The target was a STAS domain-containing protein from Caulobacter, and the sequence used may represent a single domain of it.

Target sequence: MSGELESSVIQFSDNVTISNISDARDILLDAFESNNSITIEIAGLEEADLTFIQLIESARRSAAESNRSIQLREPAQGAVLQVLQRGGFLDPDDRDRMNFWLQGATEQ

Starting minibinder, 69 residues: SKELEKEGLRVFSYVLYQIAMIGAGRNPELFLKKLEEKLKEVKPENREKAKEIAIKAYKKLIPILKPIQ

Computed backbone of the complex, before any changes:
Amino acid sequence: MSGELESSVIQFSDNVTISNISDARDILLDAFESNNSITIEIAGLEEADLTFIQLIESARRSAAESNRSIQLREPAQGAVLQVLQRGGFLDPDDRDRMNFWLQGATEQ
Amino acid sequence: SKELEKEGLRVFSYVLYQIAMIGAGRNPELFLKKLEEKLKEVKPENREKAKEIAIKAYKKLIPILKPIQ
């Protein structure tokens, strides 16, 4: 039974902002239709805004409600980390969110 | 123009961050209230268009935030 999980890697690169957030959502929807586990790569993402964070947070909620998993391949850094900090998303008391985005990394 | 589009989206982003910081989530009334306050910093001749751009962006965002089913 352990081999039944399908996993997909979704790479977001260049920019994901309100201007193209609908395309990013469509990619996530398509991935969830075919996979129980989705890994997000954001190392190539040079520009992001708050709507990207909100999209991923919505996907985390949906995955939890449907017994799917979503994770980052690497901890948030660069533009994504800055948006997380500016938006107030990095609350140490929210361990699940901190683990998802930072994976034990510490922002100095 | 592209310059005015960037200004409208900057206003949108600023207001969105303000709402997020107080945990309001999806609240159209609060968004519009904060938007009117922020628009006072935009040149008067550009305010109406910047407002239209920001509202259009917010309307685009709302369905994005629905749970992925």

The site on the target was largely helical. It combined nonpolar residues, including Ile18, Ile21, Leu29, Leu50 and Leu55, with polar ones such as Arg25, Gln54, Ser58 and Arg86. The binder met this surface with its first helix, its third helix and its C-terminal loop. All structures and effects on binding described here were computational predictions, and none was measured. Each variant was made from the best design so far, called the working design, and compared with it.

## Design 1: I64V

When I64V was introduced into the starting binder, predicted binding declined. Ile64, in the third helix, had rested against target Ile21, Ser22, Arg25 and Leu55. Valine keeps the branching with one carbon fewer and may have fitted less well, but the variant could not be placed reliably enough to tell.

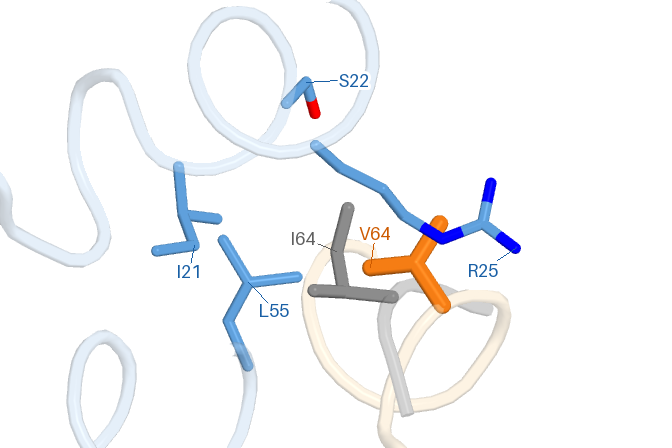
I64V laid onto the earlier pose, with the old side chain gray, the new one orange, and target Ile21, Ser22, Arg25 and Leu55 blue. In every panel, a dashed line is a polar contact in that particular model; the discussion ignores those that don't recur across predictions.

## Design 2: L16R, A57S and L65I

Once L16R, A57S and L65I were made, the modelled interaction was severely undermined. Binder Leu16 had lain against target Leu50, Ala57 had grazed target Ile18, and Leu65 had met target Gln54. No dependable complex emerged. A charge beside a leucine was a plausible liability, although no single mutation could be blamed.

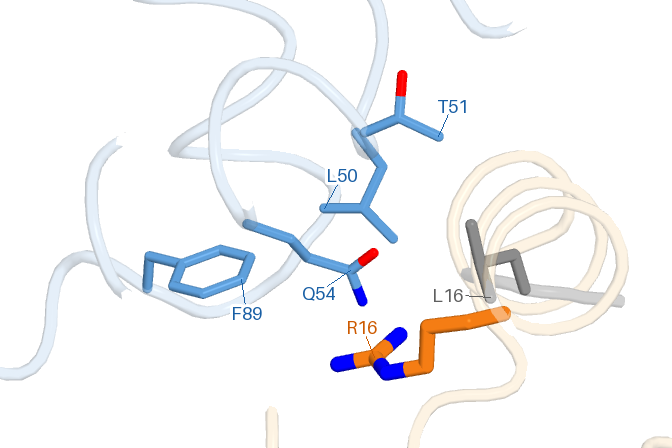
L16R with target Leu50, Thr51, Gln54 and Phe89.

## Design 3: Y17W

With the working design as the baseline, Y17W lowered predicted affinity. Tyr17, in the first helix, had fitted against target Leu50, Val83, Arg86 and Gly87. The variant's placement was uncertain, perhaps because the larger indole ring did not suit that space.

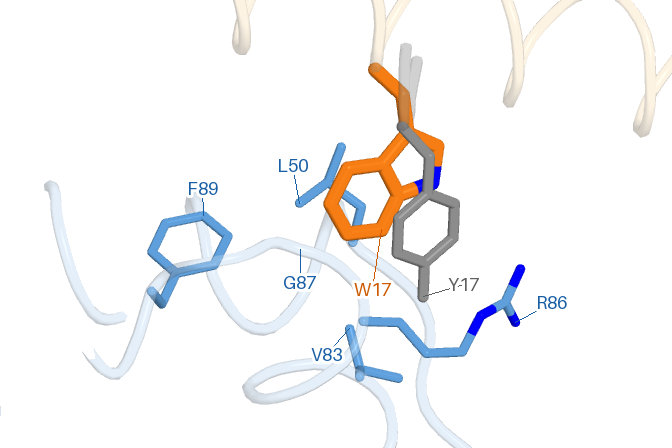
Y17W with target Leu50, Val83, Arg86, Gly87 and Phe89.

## Design 4: A57Y

For A57Y, the prediction was that binding went down. Ala57, in the third helix, had only brushed target Ile18. The tyrosine variant had no convincing bound arrangement, suggesting that a light contact need not mean room for a ring.

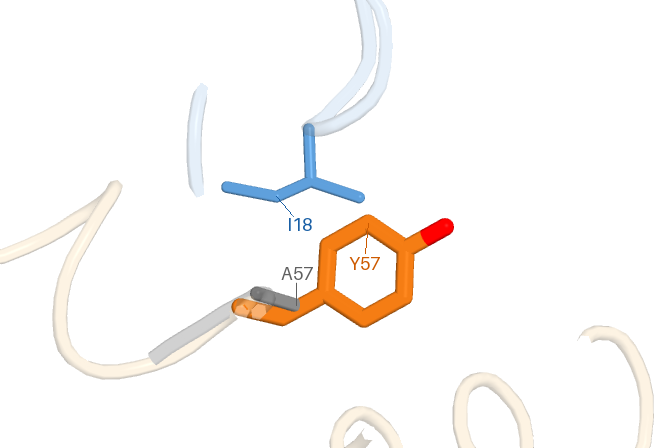
A57Y with target Ile18.

## Design 5: P63I

When P63I was introduced, computed binding weakened. Pro63, in the third helix, had made only marginal contact with target Arg25, and the variant gave no trustworthy complex. So faint a contact did not explain the loss.

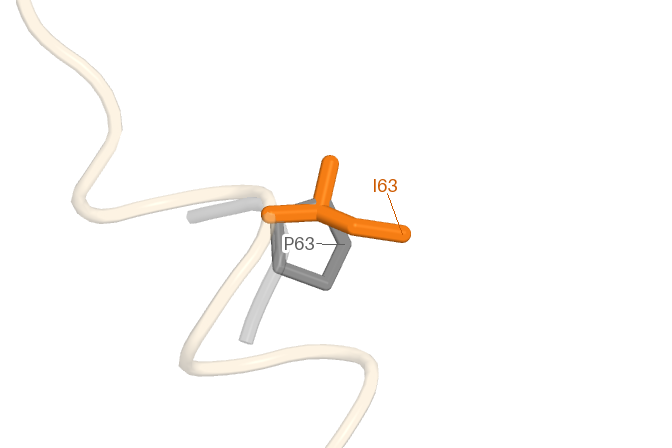
P63I, with no target residue near enough to be drawn.

## Design 6: I64Q

Once I64Q was made, the predicted interaction was undermined, and the bound geometry became uncertain. A polar amide was probably a poor neighbour for target Ile21 and Leu55, which the binder's isoleucine had covered. The starting sequence remained the working design.

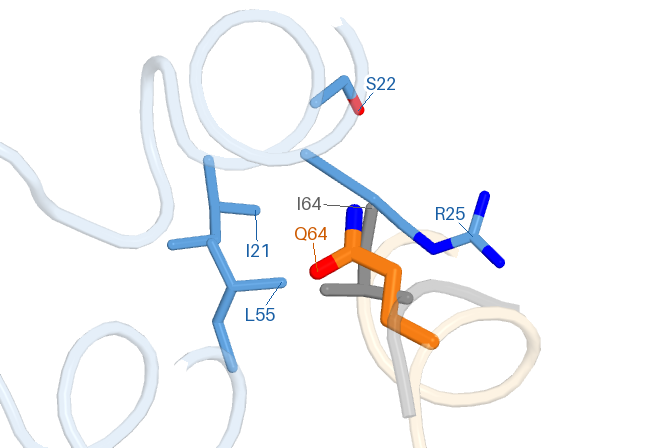
I64Q laid onto the earlier pose, with target Ile21, Ser22, Arg25 and Leu55.

## Design 7: G25V

Relative to the working design, G25V raised predicted affinity. Gly25, in a binder loop, had no persistent contact, whereas valine just reached target Gln54. That touch may have helped, as may a less flexible loop. G25V was carried forward.

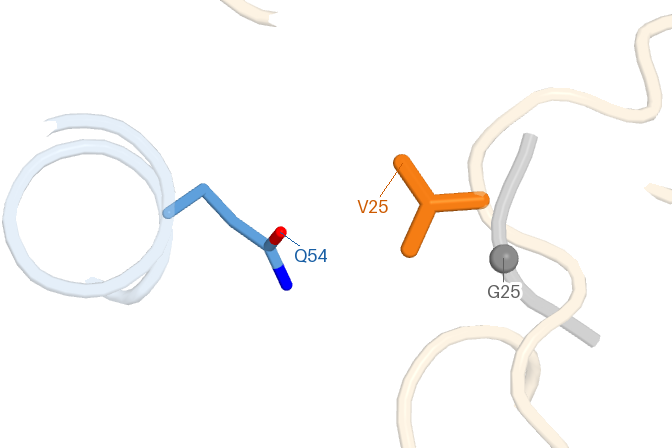
G25V with target Gln54.

## Design 8: Y17F

The computed verdict on Y17F was weaker binding. Binder Tyr17 had contacted target Leu50, Arg86 and Gly87, and phenylalanine kept these neighbours while adding target Val83. The result implied a role for the hydroxyl that the contacts did not reveal. Tyrosine stayed.

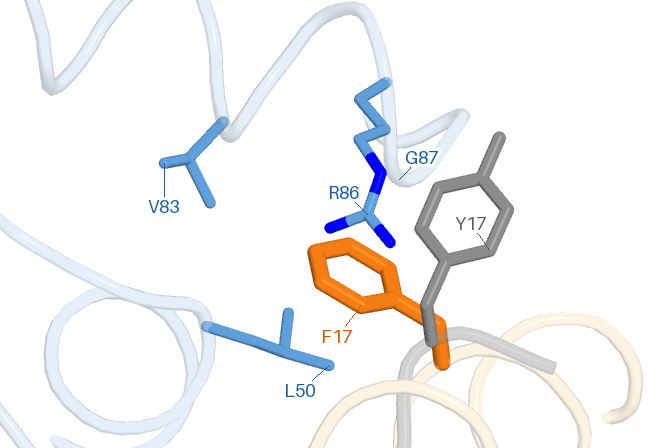
Y17F with target Leu50, Val83, Arg86 and Gly87.

## Design 9: K60Y

When K60Y was introduced, predicted binding fell sharply. Lys60, in the third helix, had lain along target Ile18, and in the starting complex it had also hydrogen-bonded to the backbone of target Ile18 and Ser19. The variant could not be positioned with confidence. A rigid ring probably could not replace a flexible chain tipped with an amine.

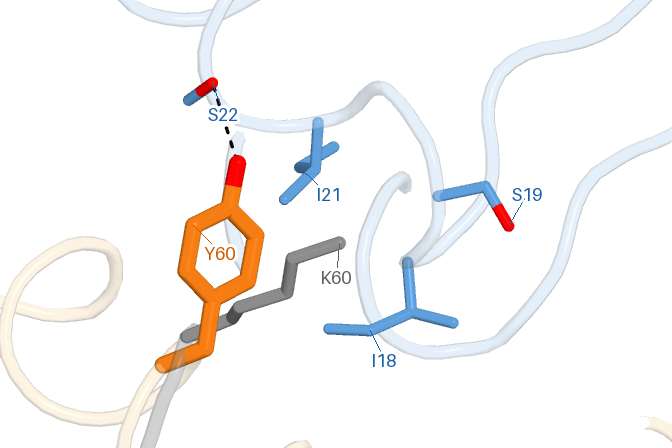
K60Y with target Ile18, Ser19, Ile21 and Ser22.

## Design 10: F12L

Once F12L was made, the modelled interaction was greatly weakened. Phe12, in the first helix, had covered target Ile18 and Thr51, and with leucine no reliable complex was found. Nonpolar character alone was apparently insufficient without the ring's reach and flat face.

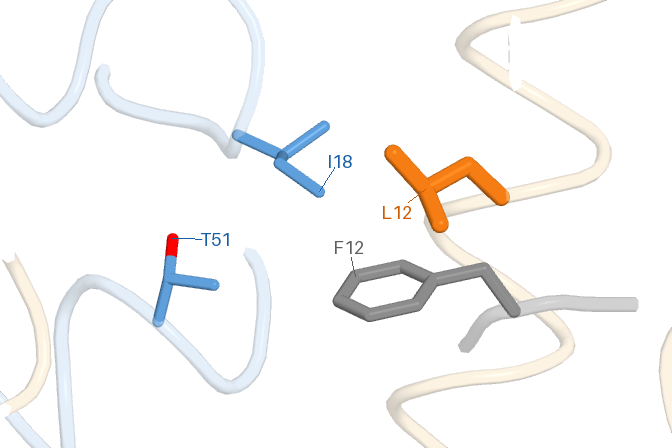
F12L with target Ile18 and Thr51.

## Design 11: Y14D

Against the working design, Y14D increased expected affinity. Tyr14, in the first helix, had made no lasting contact, but aspartate formed a salt bridge with target Arg86. Charge pairing beside the patch held by binder Tyr17 was the likely benefit, and the mutation was kept.

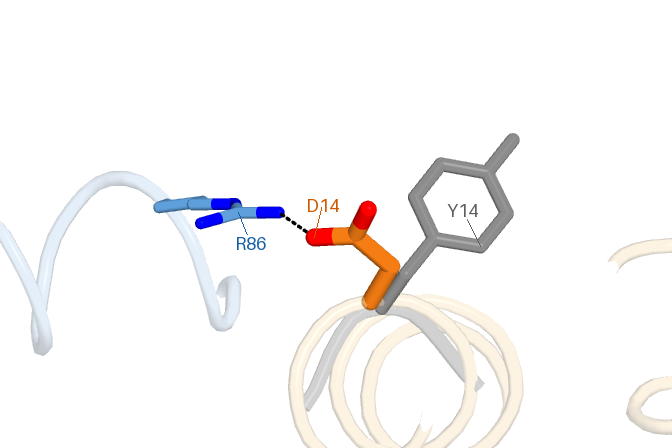
Y14D with target Arg86.

## Design 12: L61N

For L61N, predicted binding was far down. Leu61, in the third helix, had pressed against target Thr51, and the variant had no well-defined placement. Asparagine is similar in size but polar, so covering its amide may have cost hydration without adequate return.

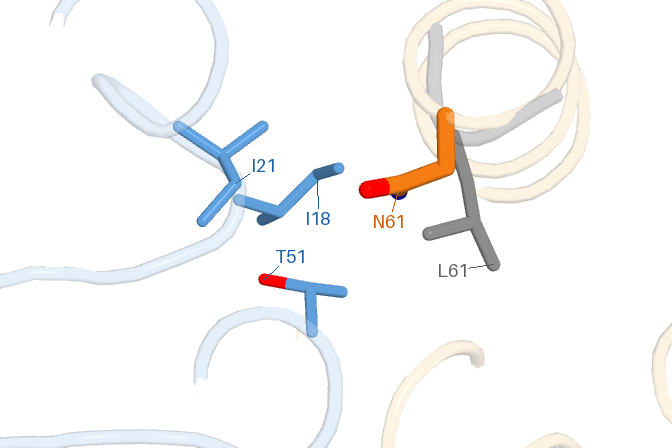
L61N laid onto the earlier pose, with target Ile18, Ile21 and Thr51.

## Design 13: I68T

When I68T was introduced, computed binding declined steeply. Ile68, in the binder's terminal loop, had sat among target Leu28, Leu29, Phe32 and Ala59, with its backbone hydrogen-bonded to target Ser62. The variant yielded no credible complex, presumably because threonine was too small and polar for this hydrophobic pocket.

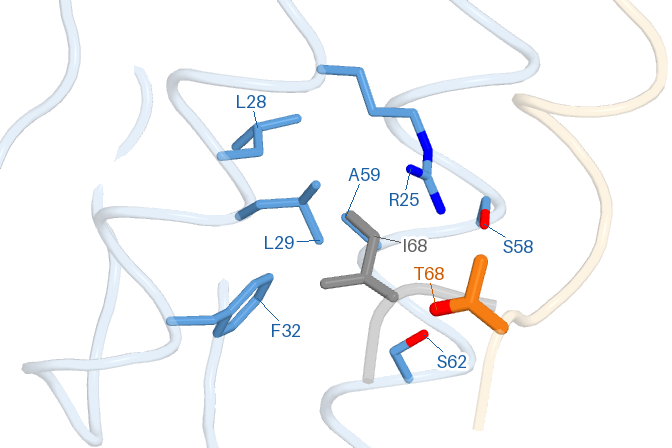
I68T laid onto the earlier pose, with target Arg25, Leu28, Leu29, Phe32, Ser58, Ala59 and Ser62.

## Design 14: I68F

Once I68F was made, the predicted interaction was strengthened. Phenylalanine retained the isoleucine's contacts and backbone hydrogen bond, and also lay against target Arg25, Leu55, Ser58 and Ser62. Elsewhere, binder Val25 settled onto target Gln54, and the backbone of binder Ile64 bonded to target Arg25. The ring appeared to fill the pocket more completely, and it joined the working design.

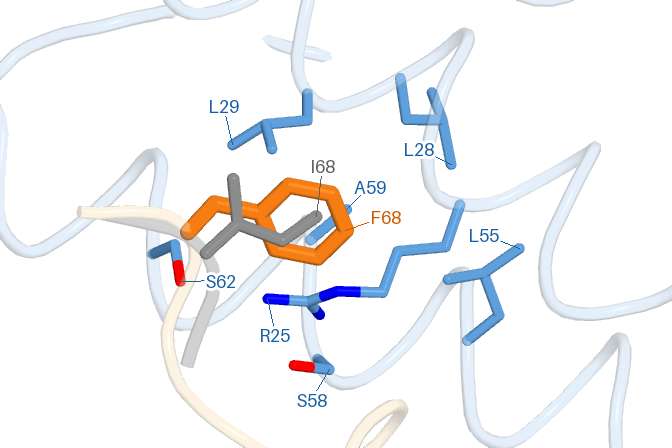
I68F with target Arg25, Leu28, Leu29, Leu55, Ser58, Ala59 and Ser62.

## Design 15: D14Q, L16M and K66E

With the working design as the baseline, D14Q, L16M and K66E together lowered predicted affinity greatly. On the binder, Gln14 lacked the salt bridge to target Arg86, and Met16 scarcely reached target Leu50. Glu66 kept its backbone hydrogen bond to target Ser58 but lost the one to target Arg25. Binder Pro67 also lost its bond to that arginine, and binder Val25 its packing against target Gln54. The cost could not be divided among the mutations.

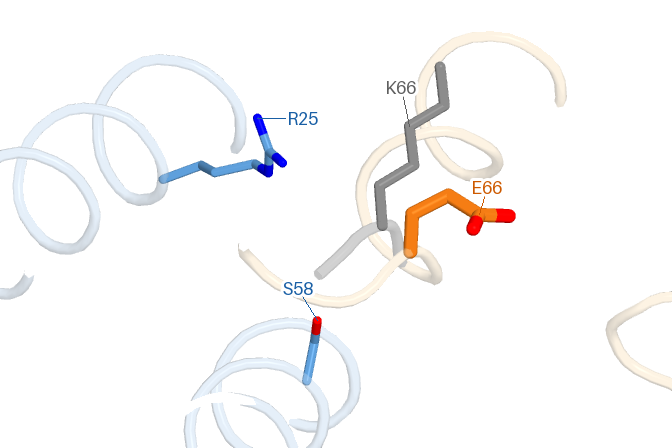
K66E with target Arg25 and Ser58.

## Design 16: I64A

The prediction for I64A was essentially flat binding. Alanine only skimmed target Ile21, Arg25 and Leu55, where isoleucine had packed, and target Arg25 lost its hydrogen bonds to the binder's backbone at positions 64, 66 and 67, along with its contact with binder Phe68. In possible compensation, binder Arg26 hydrogen-bonded to target Ser58, while binder Leu65 and Pro67 reached target Leu55 and Leu29, respectively. The working design was unchanged.

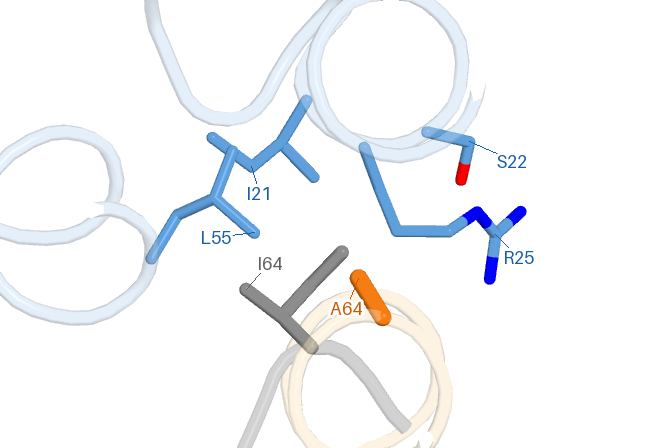
I64A with target Ile21, Ser22, Arg25 and Leu55.

## Design 17: S13L

When S13L was introduced, predicted binding improved. Ser13, in the first helix, had no consistent partner, whereas leucine leaned on target Asp49, and binder Leu9 gained contact with target Ile18. The longer side chain seemed to broaden the helix's footprint, since even an aspartate offers carbon atoms to pack against. S13L was retained.

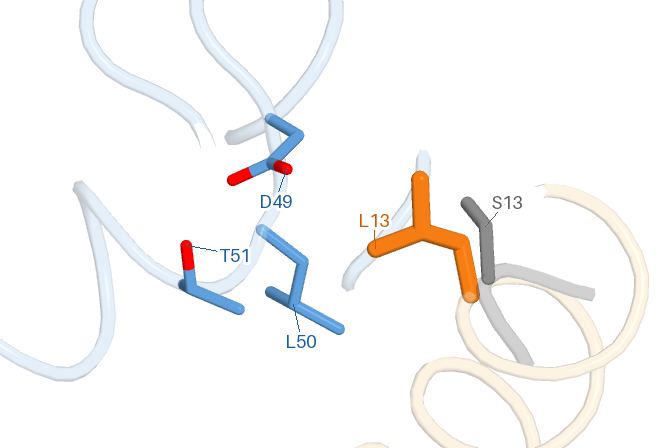
S13L with target Asp49, Leu50 and Thr51.

## Design 18: F12V

Once F12V was made, the computed interaction was badly undermined. Valine hardly reached target Ile18 and no longer met target Thr51. Binder Leu16 lost target Leu50, and binder Lys60 lost its packing and hydrogen bond with target Ile18. New contacts from binder Leu13 and Leu61 to target Ile18, and a hydrogen bond from binder Tyr17 to the backbone of target Leu50, did not make up the difference. As with F12L, a smaller aliphatic group seemed unable to replace the ring.

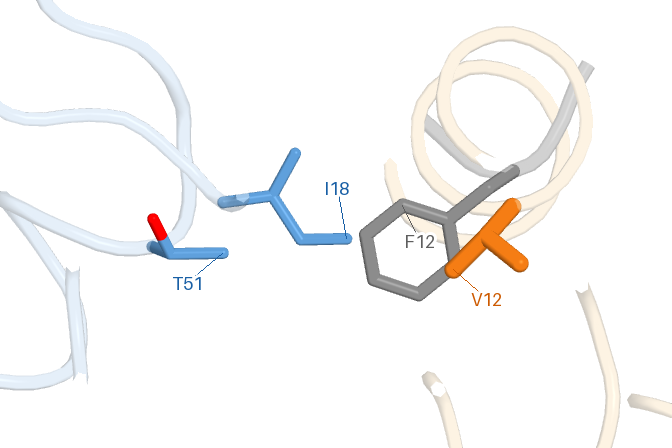
F12V with target Ile18 and Thr51.

## Design 19: A24S, P63E and I64A

Compared with the working design, A24S, P63E and I64A together raised predicted affinity. Binder loop position 24 made no stable contact before or after. Glu63 hydrogen-bonded through its backbone to target Arg25, while Ala64 kept only target Ile21 among the isoleucine's partners. Binder Lys60, Leu65 and Pro67 gained packing against target Ile21, Leu55 and Leu29, respectively. In exchange, binder Leu65 lost a backbone bond to target Ser58, and target Arg25 lost its links to binder Lys66 and Phe68.

I64A alone had been roughly neutral in an earlier background, and the gain could not be assigned to any one mutation. All three were kept.

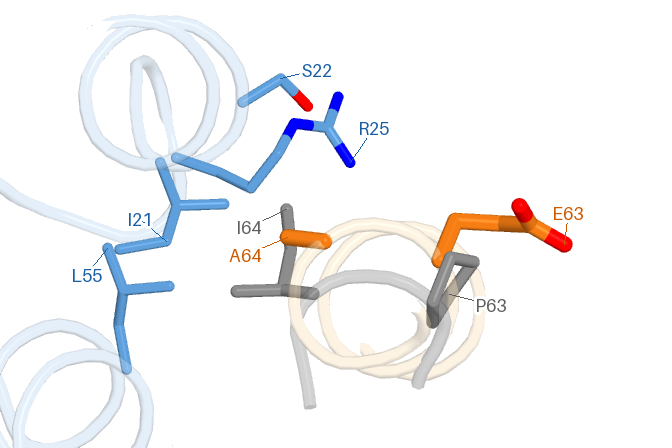
I64A and P63E with target Ile21, Ser22, Arg25 and Leu55.

## What the target favoured

Design 19 was the best overall, with a confidently modelled interface and far better predicted binding than the start. It carried S13L, Y14D, A24S, G25V, P63E, I64A and I68F.

Final sequence: SKELEKEGLRVFLDVLYQIAMIGSVRNPELFLKKLEEKLKEVKPENREKAKEIAIKAYKKLIEALKPFQ

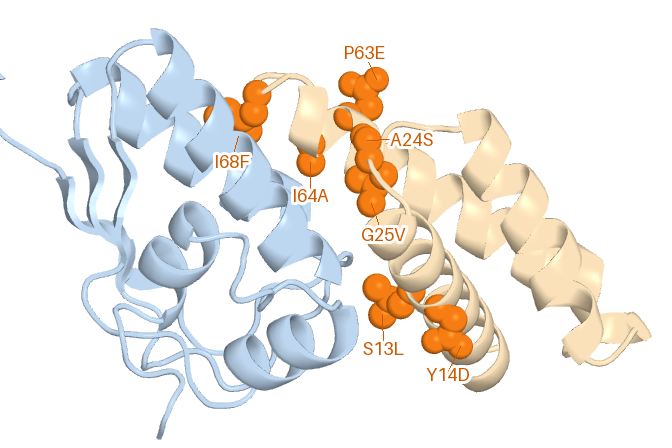
The final complex, with the target pale blue, the binder pale orange, and side chains that differ from the start as orange spheres.

On the binder's first helix, the predictions favoured phenylalanine at 12 over target Ile18 and Thr51, leucine at 13 against target Asp49, aspartate at 14 opposite target Arg86, and tyrosine at 17 beside target Leu50. Valine was preferred to glycine at loop position 25. Toward the binder's other end, they favoured a flexible lysine at 60, a nonpolar leucine at 61, and a large hydrophobic ring at 68 near target Leu29 and Ala59. Position 64 accepted alanine in the later designs, although valine and glutamine had fared worse than isoleucine in the starting one.

The largest predicted penalties from single mutations came from shrinking binder Phe12, placing tyrosine at 60, or making 61 or 68 polar. Other aromatic rings at 17, tyrosine at 57 and isoleucine at 63 were also disfavoured. Binder Leu16, Leu65 and Lys66 were changed only in combinations that fared poorly, so their individual requirements remained unresolved.